# Fitting a minibinder to a thioesterase domain

A tyrosine sits on one of the strands of this target, a thioesterase domain-containing protein from Candidatus Yanofskybacteria. It offers a binder both a flat ring to lean on and a hydroxyl for hydrogen bonding. Our 67-residue minibinder approaches it with two helices and a loop. Every structure and binding effect described here is a computational prediction, not a measurement.

The target: MNERIDQLRQRFDTEPLVIFMDIKLEKIGKGYAVLTALIRPEFLIAGKRIVQGGVIDVIADFAGVYAAMSTIPVSEEEFHTPAQTLTTHFLRPISGDEHLIRAVALVSDETRGHVIVNVDTYTAAEFAPHVNSNKKASTRICFSKPRKR

The starting binder: SKNLTPAEATRRKQYAFILAVEIAGSDEAFDEADQFIEDNGLKGMADVPVDTLQAILDKYGIDVDLN

Here is the predicted structure of the unmutated complex.
Amino acid sequence: MNERIDQLRQRFDTEPLVIFMDIKLEKIGKGYAVLTALIRPEFLIAGKRIVQGGVIDVIADFAGVYAAMSTIPVSEEEFHTPAQTLTTHFLRPISGDEHLIRAVALVSDETRGHVIVNVDTYTAAEFAPHVNSNKKASTRICFSKPRKR
Amino acid sequence: SKNLTPAEATRRKQYAFILAVEIAGSDEAFDEADQFIEDNGLKGMADVPVDTLQAILDKYGIDVDLN
């Protein structure tokens, strides 16, 4: 898996939207990924001090697709299609006074035709004993696997 | 309050592991989990038993209780 992981780390640094938003790949391993982004004025809803839901979705999408791709053996083709579905439950607003968005992606299921990734979004730099109390959003992503001929 | 399915409960603890290790900055704890995945032919992190994750946290001094 290290060869696939090394390829993915190098690829992440070339993603134009990742570069534009300054998203960091903190860790990627088999079936999981951790991404962060510093909260910037451009992420906020106009006239409010709350992070746009779309920003959360972009970060979750990158976390999910990289977690999913990390499960593909180097002998197999990567996913080339975008997510088939992405569903986010926005549980608590992310204040513009917070510093960091952290997305944690975990591949939760795989079938012949699909990969399911769950991504939880946090903001606290400190770990709380009850992780779910700091969870701001929960995203479920379904990726279609390419058909083989 | 609703009860979590066993899979949902396990997933929450796996998220807690990943987040705790990331915040602690322990590359060694992540590497040990990754090695366990490889050594046991697991598909990925979602298949690692919670007891194993707890043992890794304890070994590297990350004071988080997953249960």
């Amino acid at each position: 898996m290290n060869e696939r992981i090394d390829q993915l780390r190098q690829r992440f640094d070339t993603e134009p939207l990742v570069i534009f938003m300054d998203i960091k790949l903190e860790k990627i391993g088999k079936g999981y990924a951790v991404l962060t982004a510093l909260i910037r004025p451009e992420f906020l809803i106009a006239g409010k001090r709350i992070v746009q839901g779309g920003v959360i979705d972009v970060i979750a999408d990158f976390a999910g697709v990289y977690a999913a791709m990390s499960t593909i053996p180097v002998s197999e083709e990567e996913f080339h299609t975008p997510a088939q579905t992405l569903t986010t439950h926005f549980l608590r607003p992310i204040s513009g006074d917070e510093h960091l968005i952290r997305a944690v992606a975990l591949v939760s299921d795989e079938t012949r035709g699909h990969v399911i990734v769950n991504v939880d979004t946090y903001t606290a730099a400190e770990f709380a004993p009850h992780v779910n109390s700091n969870k701001k959003a929960s995203t479920r992503i379904c990726f279609s696997k390419p058909r083989k001929r | 309050s609703k009860n979590l399915t066993p899979a949902e409960a396990t997933r929450r603890k796996q998220y807690a592991f990943i987040l705790a290790v990331e915040i602690a900055g322990s590359d060694e704890a992540f590497d040990e989990a990754d090695q366990f995945i490889e050594d046991n032919g697991l598909k990925g992190m979602a298949d690692v038993p919670v007891d194993t994750l707890q043992a890794i946290l304890d070994k590297y001094g990350i004071d988080v209780d997953l249960n």

That tyrosine is the target's Y32. The binder's first helix lies across the target's V104, L106 and N118, while its second helix and the following loop meet K27, K30 and Y32. Each variant makes one or two swaps in the parent sequence, the best design so far, and is compared with it.

## R11M and I18K

The predicted change in binding for R11M with I18K is a large decrease, and the variant has no reliable docked position. Both swaps are in the first helix, where R11 rests on the target's L106 and N118, and I18 on Y32 and V104. Putting a charged lysine against those last two residues is plausibly costly, but the paired swaps cannot be judged separately.

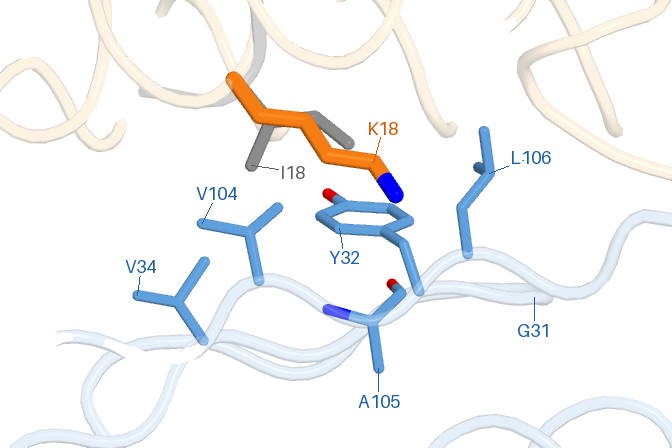
I18K, with the variant overlaid on the earlier pose near the target's Y32, V34 and V104; the old side chain is gray, the new one orange and the target's residues blue. Here and below, any dashes link polar atoms that lie close in one sampled model; only those that persist from model to model count as bonds in the text.

## D34E and A46I

Together, D34E and A46I send modelled binding sharply downward. In the second helix, D34 forms a salt bridge with the target's K27 and both touches and hydrogen-bonds to Y32. The longer glutamate keeps Y32 but trades the salt bridge for contact with G29 and a hydrogen bond to K30's backbone. In the loop, position 46 moves from the target's L106 to S108. Either shift could be responsible.

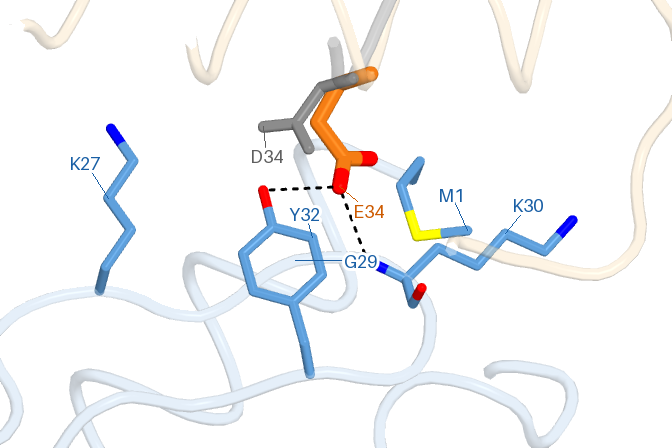
D34E beside the target's K27, G29, K30 and Y32.

## I23L

Where I23L is made, predicted affinity is essentially preserved. In the first helix, isoleucine touches the target's A125 and F127, while leucine touches only F127. The binder's R12 also stops resting on the target's N132. Neither contact seems to matter much, and the parent sequence stays.

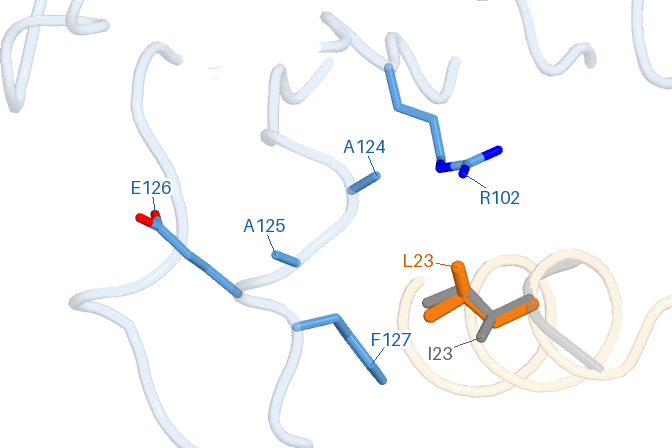
I23L near the target's A125 and F127.

## A20L

Engineered into the parent sequence, A20L greatly loosens predicted binding. The first-helix alanine lies against the target's F127, and with leucine there the binder finds no convincing placement. The likely reason is too little room for a larger side chain.

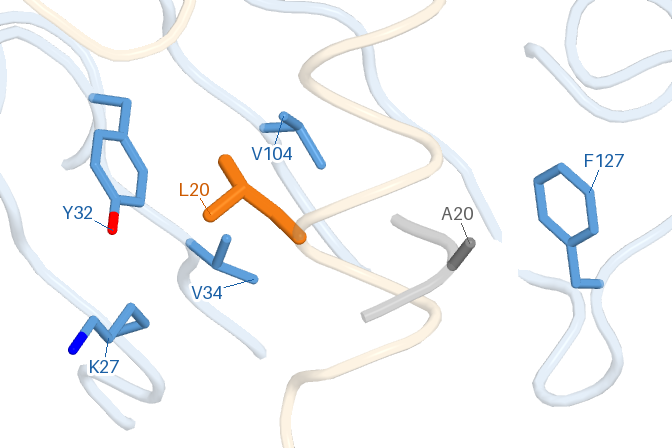
A20L, with the variant overlaid on the earlier pose near the target's Y32, V104 and F127.

## A20G

For A20G, the computed change in binding is negligible. Glycine only grazes the target's F127, so alanine's methyl group appears to contribute little. Taken with the leucine variant, this suggests that position 20 mainly needs to be small. The parent keeps alanine.

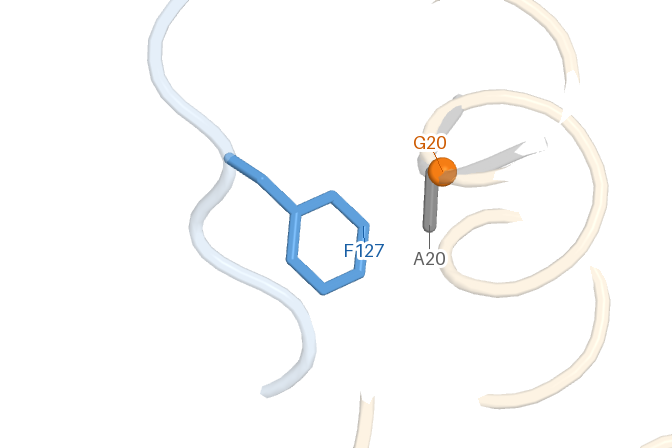
A20G next to the target's F127.

## F30R

With F30R, predicted binding heads steeply downward, and no dependable pose emerges. F30, in the second helix, lies against the target's K27 and Y32. A phenyl ring suits both the hydrocarbon stem of a lysine and a neighbouring aromatic. Arginine gives up that ring and would bring a positive charge close to K27, and both may hurt.

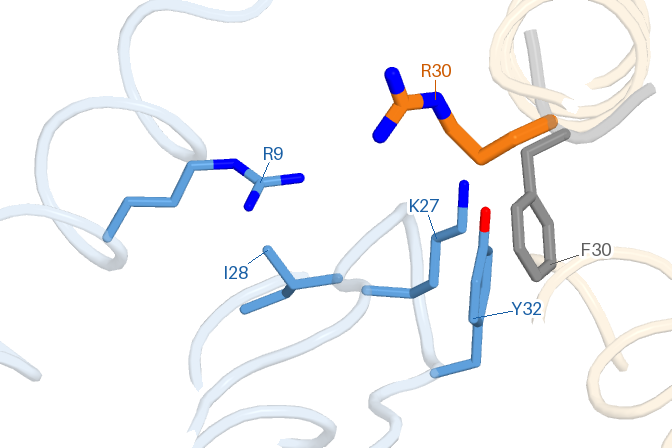
F30R with the target's R9, K27, I28 and Y32.

## R12K

The binder's expected affinity holds steady under R12K. In the first helix, R12 touches and hydrogen-bonds to the target's N132, but also sits near the positively charged K135. Lysine hardly reaches N132, which suggests that the hydrogen bond is dispensable.

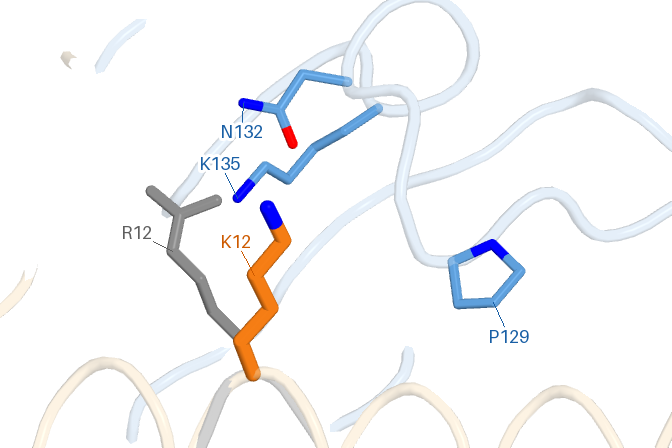
R12K near the target's N132 and K135.

## R12Q

Introducing R12Q preserves modelled binding to the target. Glutamine removes the like charge near K135 and makes no lasting contact with N132 or any other target residue. Position 12 looks peripheral, and the parent retains arginine.

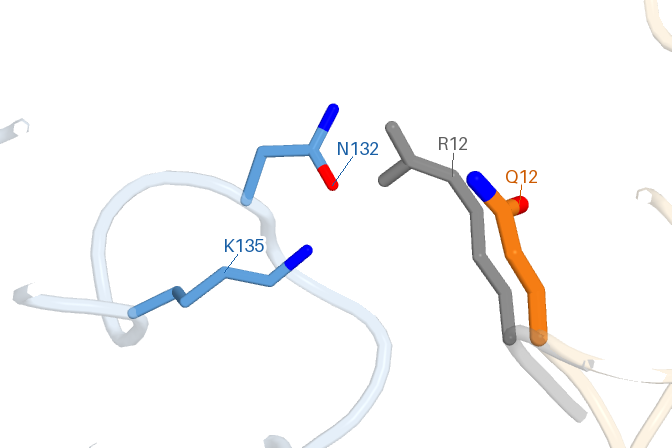
R12Q with the target's N132 and K135.

## F30Y

The predicted effect of F30Y is close to none. Tyrosine lies against the target's K27 and Y32 just as phenylalanine does, so the ring seems to be the useful part. Elsewhere, the binder's D31 loses its salt bridge to K27, D34 no longer leans on Y32, and R12 no longer leans on N132, all at little net cost. F30 stays.

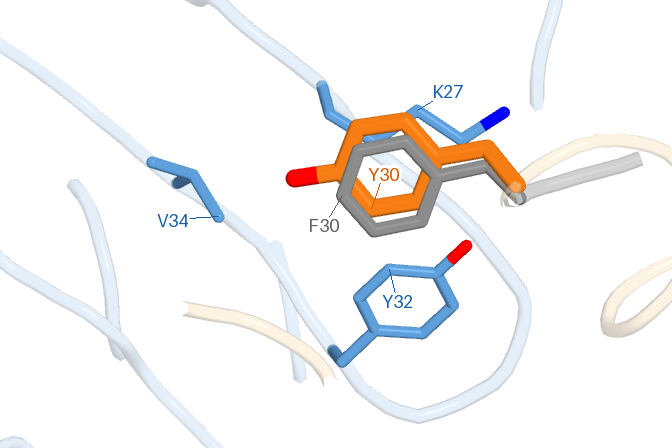
F30Y beside the target's K27, Y32 and V34.

## A16M

A16M moves computed binding neither up nor down to any real degree. This first-helix alanine touches the target's V131, whereas the longer methionine finds no stable partner, and R12 again loses its packing against N132. The extra length brings no evident benefit, so the swap is left behind.

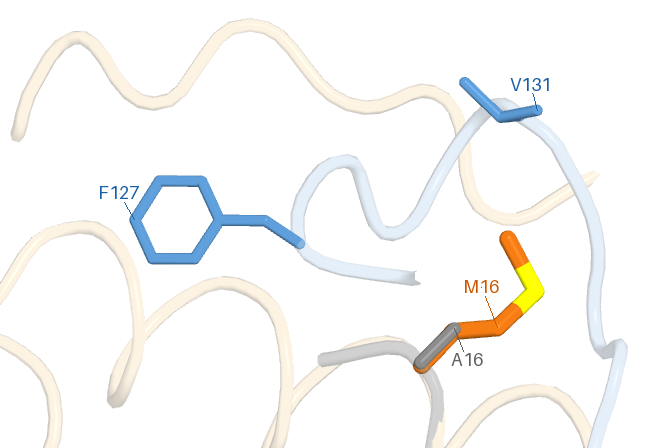
A16M near the target's F127 and V131.

## M45F

Where M45F is made, predicted affinity climbs. Both versions of this loop residue lie against the target's Y32 and L106 and form a backbone-to-backbone hydrogen bond with K30. Meanwhile, R12 loses its hydrogen bond to the target's N132, and A46 its contact with L106.

The contacts alone do not explain the gain. A broad, rigid ring may simply fit between a tyrosine and a leucine better than flexible methionine does. M45F joins the parent sequence.

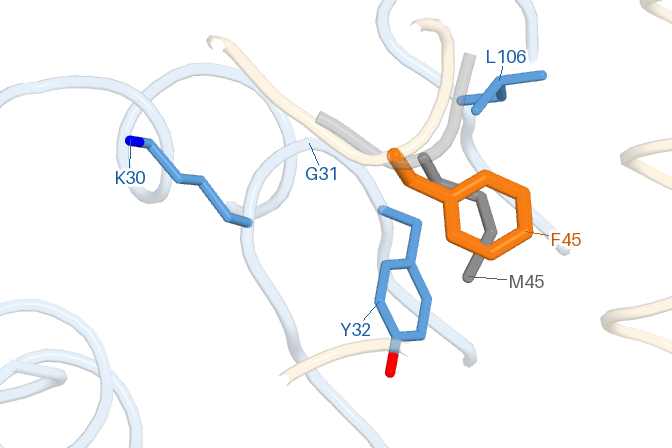
M45F among the target's K30, G31, Y32 and L106.

## Y15W

Built into the parent sequence, Y15W loosens modelled binding. From the first helix, Y15 covers the target's V104, L106, N118 and D120 and hydrogen-bonds to N118's backbone. Tryptophan adds A105 and V119 and hydrogen-bonds to D120 instead, while the binder's R11 shifts from N118 to S108.

Touching more residues does not guarantee a better fit. The bulky double ring may keep the helix from settling against the strands.

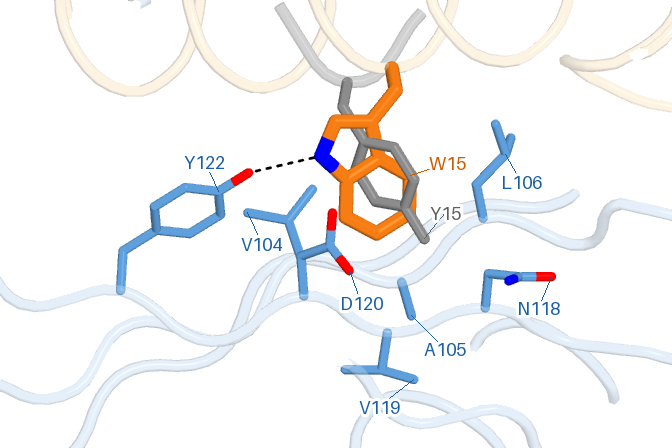
W15 replacing Y15 over the target's V104, L106, N118 and D120.

## L42F

The computed change for L42F is a decrease in binding. L42, in the loop, hydrogen-bonds through its backbone to the target's K30, but phenylalanine makes no consistent contact. The binder's D34 gives up its salt bridge with K27 for a hydrogen bond to K30's backbone, and E38 gains a salt bridge with K30. The larger side chain probably repositions the loop, and the new polar contacts do not appear to compensate.

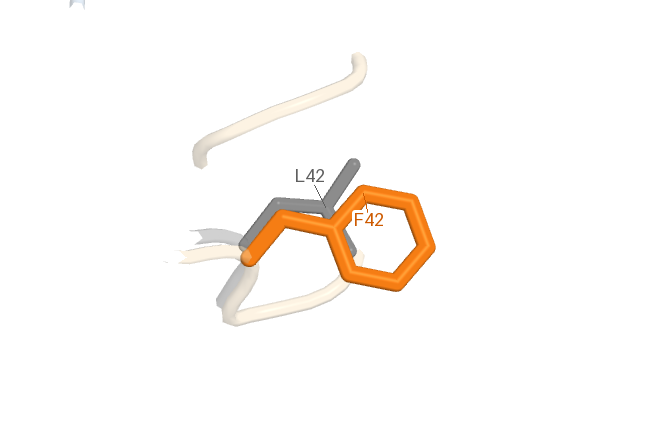
L42F, with no target residue close enough to be drawn.

## R11G

R11G pushes predicted binding downward. Arginine lies along the target's L106 and N118, and glycine loses both contacts. The long side chain seems useful as a packing surface, although glycine's tendency to weaken helices could also contribute.

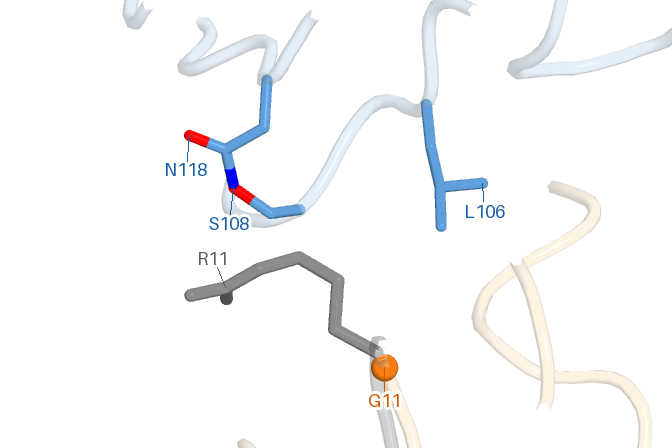
R11G near the target's L106, S108 and N118.

## G44E

With G44E in the loop, expected affinity slips. Glycine only brushes the target's K30, while glutamate reaches V107 and comes near the like-charged E110. Three other contacts disappear: the D34 salt bridge to the target's K27, I37's packing on K30, and L42's backbone hydrogen bond to K30. Charge repulsion could explain this, as could a loop shape that depends on glycine's flexibility.

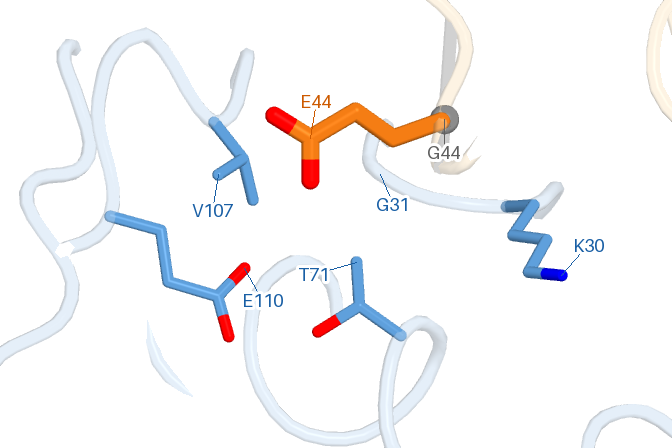
G44E with the target's K30, V107 and E110.

## Y15M

Placed in the parent sequence, Y15M tightens predicted binding. Methionine keeps the target's V104, L106 and D120 and adds V119, despite giving up tyrosine's hydrogen bond to N118's backbone. The binder's R11 shifts from N118 to S108, as it does with tryptophan, so that shift is unlikely to explain the difference.

Across the three residues tried here, the slimmest and most flexible fares best, perhaps because it can mould itself to the strands. Y15M is carried forward alongside M45F.

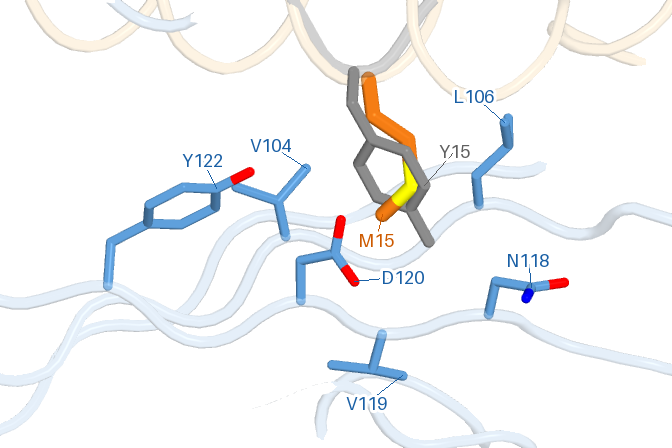
Y15M against the target's V104, L106, V119 and D120.

## E22A and I23E

The modelled change for E22A with I23E is an increase in binding. In the first helix, E22 touches the target's V34, R102 and E26, the last of which shares its negative charge. Alanine keeps only V34. Next door, position 23 leaves the target's F127 and, as glutamate, rests against H130 and N132.

Relief of the repulsion with E26 may help, as may a polar side chain meeting a polar loop. Neither swap is tested alone, so they share the credit, and both enter the parent sequence.

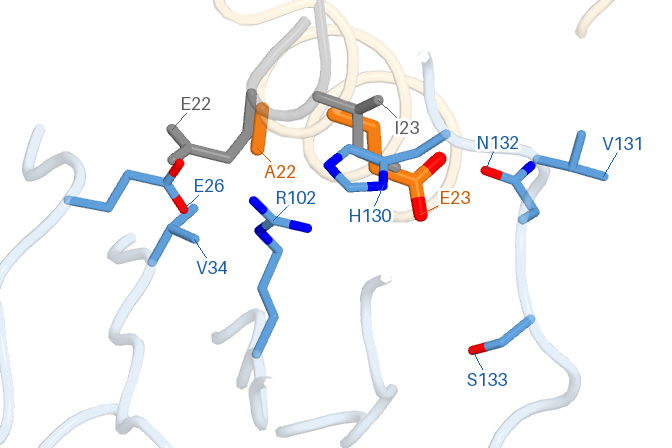
E22A and I23E near the target's E26, V34, R102, H130 and N132.

## F30V

Under F30V, predicted binding turns sharply downward. Valine still touches the target's K27 and Y32, but the binder's D31 and D34 both lose their salt bridges to K27, and D27 forms one instead. The binder's R11 also trades L106 for N118.

Given the tyrosine and arginine variants, position 30 appears to need an aromatic ring. A small hydrophobic side chain probably covers too little surface to hold the second helix in place.

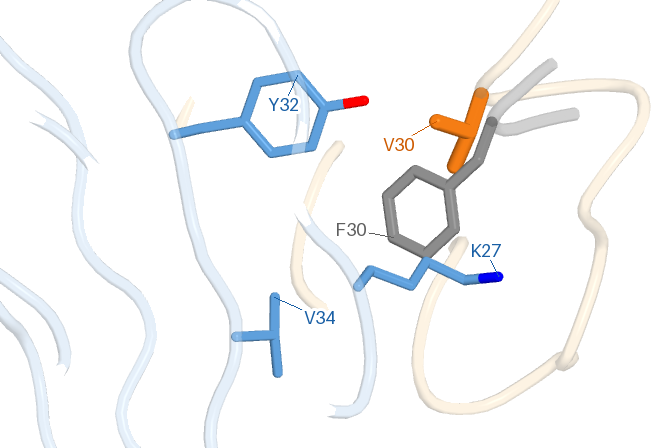
F30V beside the target's K27, Y32 and V34.

## The resulting design

The best design carries Y15M, E22A, I23E and M45F. It has a confidently modelled interface, and its predicted binding is far better than that of the starting binder.

Its sequence: SKNLTPAEATRRKQMAFILAVAEAGSDEAFDEADQFIEDNGLKGFADVPVDTLQAILDKYGIDVDLN

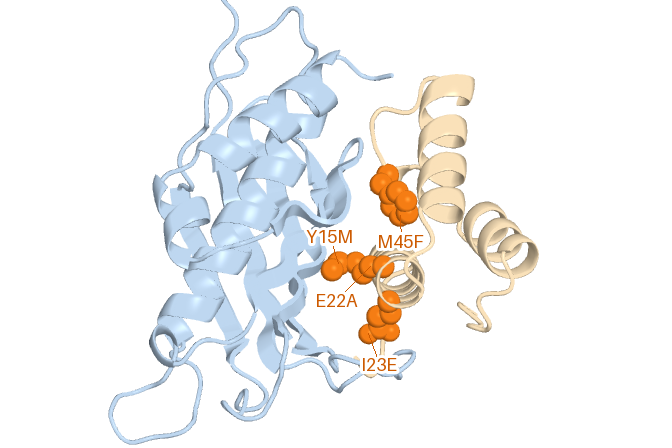
The whole final complex, with the target in pale blue, the binder in pale orange and the side chains that differ from the start as orange spheres.

## What this target wants

The predictions favor nonpolar packing around the target's Y32, V104 and L106. That means an aromatic ring at binder position 30, phenylalanine over methionine at 45, and flexible methionine over tyrosine or tryptophan at 15. They also support a long side chain at 11 and, less directly, keeping I18 hydrophobic.

Around that core, they favor retaining D34 opposite the target's K27, since every variant seen to lose this salt bridge fares worse, though never with that loss alone. L42 and G44 are best kept, apparently to hold the binder's loop against the target's K30. Alanine at 22 with glutamate at 23 is favored as a pair, while positions 12 and 16 tolerate the swaps tried.

The things to avoid, on these predictions, are extra bulk at 15, 20 or 42, a small or positively charged residue at 30, and probably acidic side chains facing the target's E26 or E110.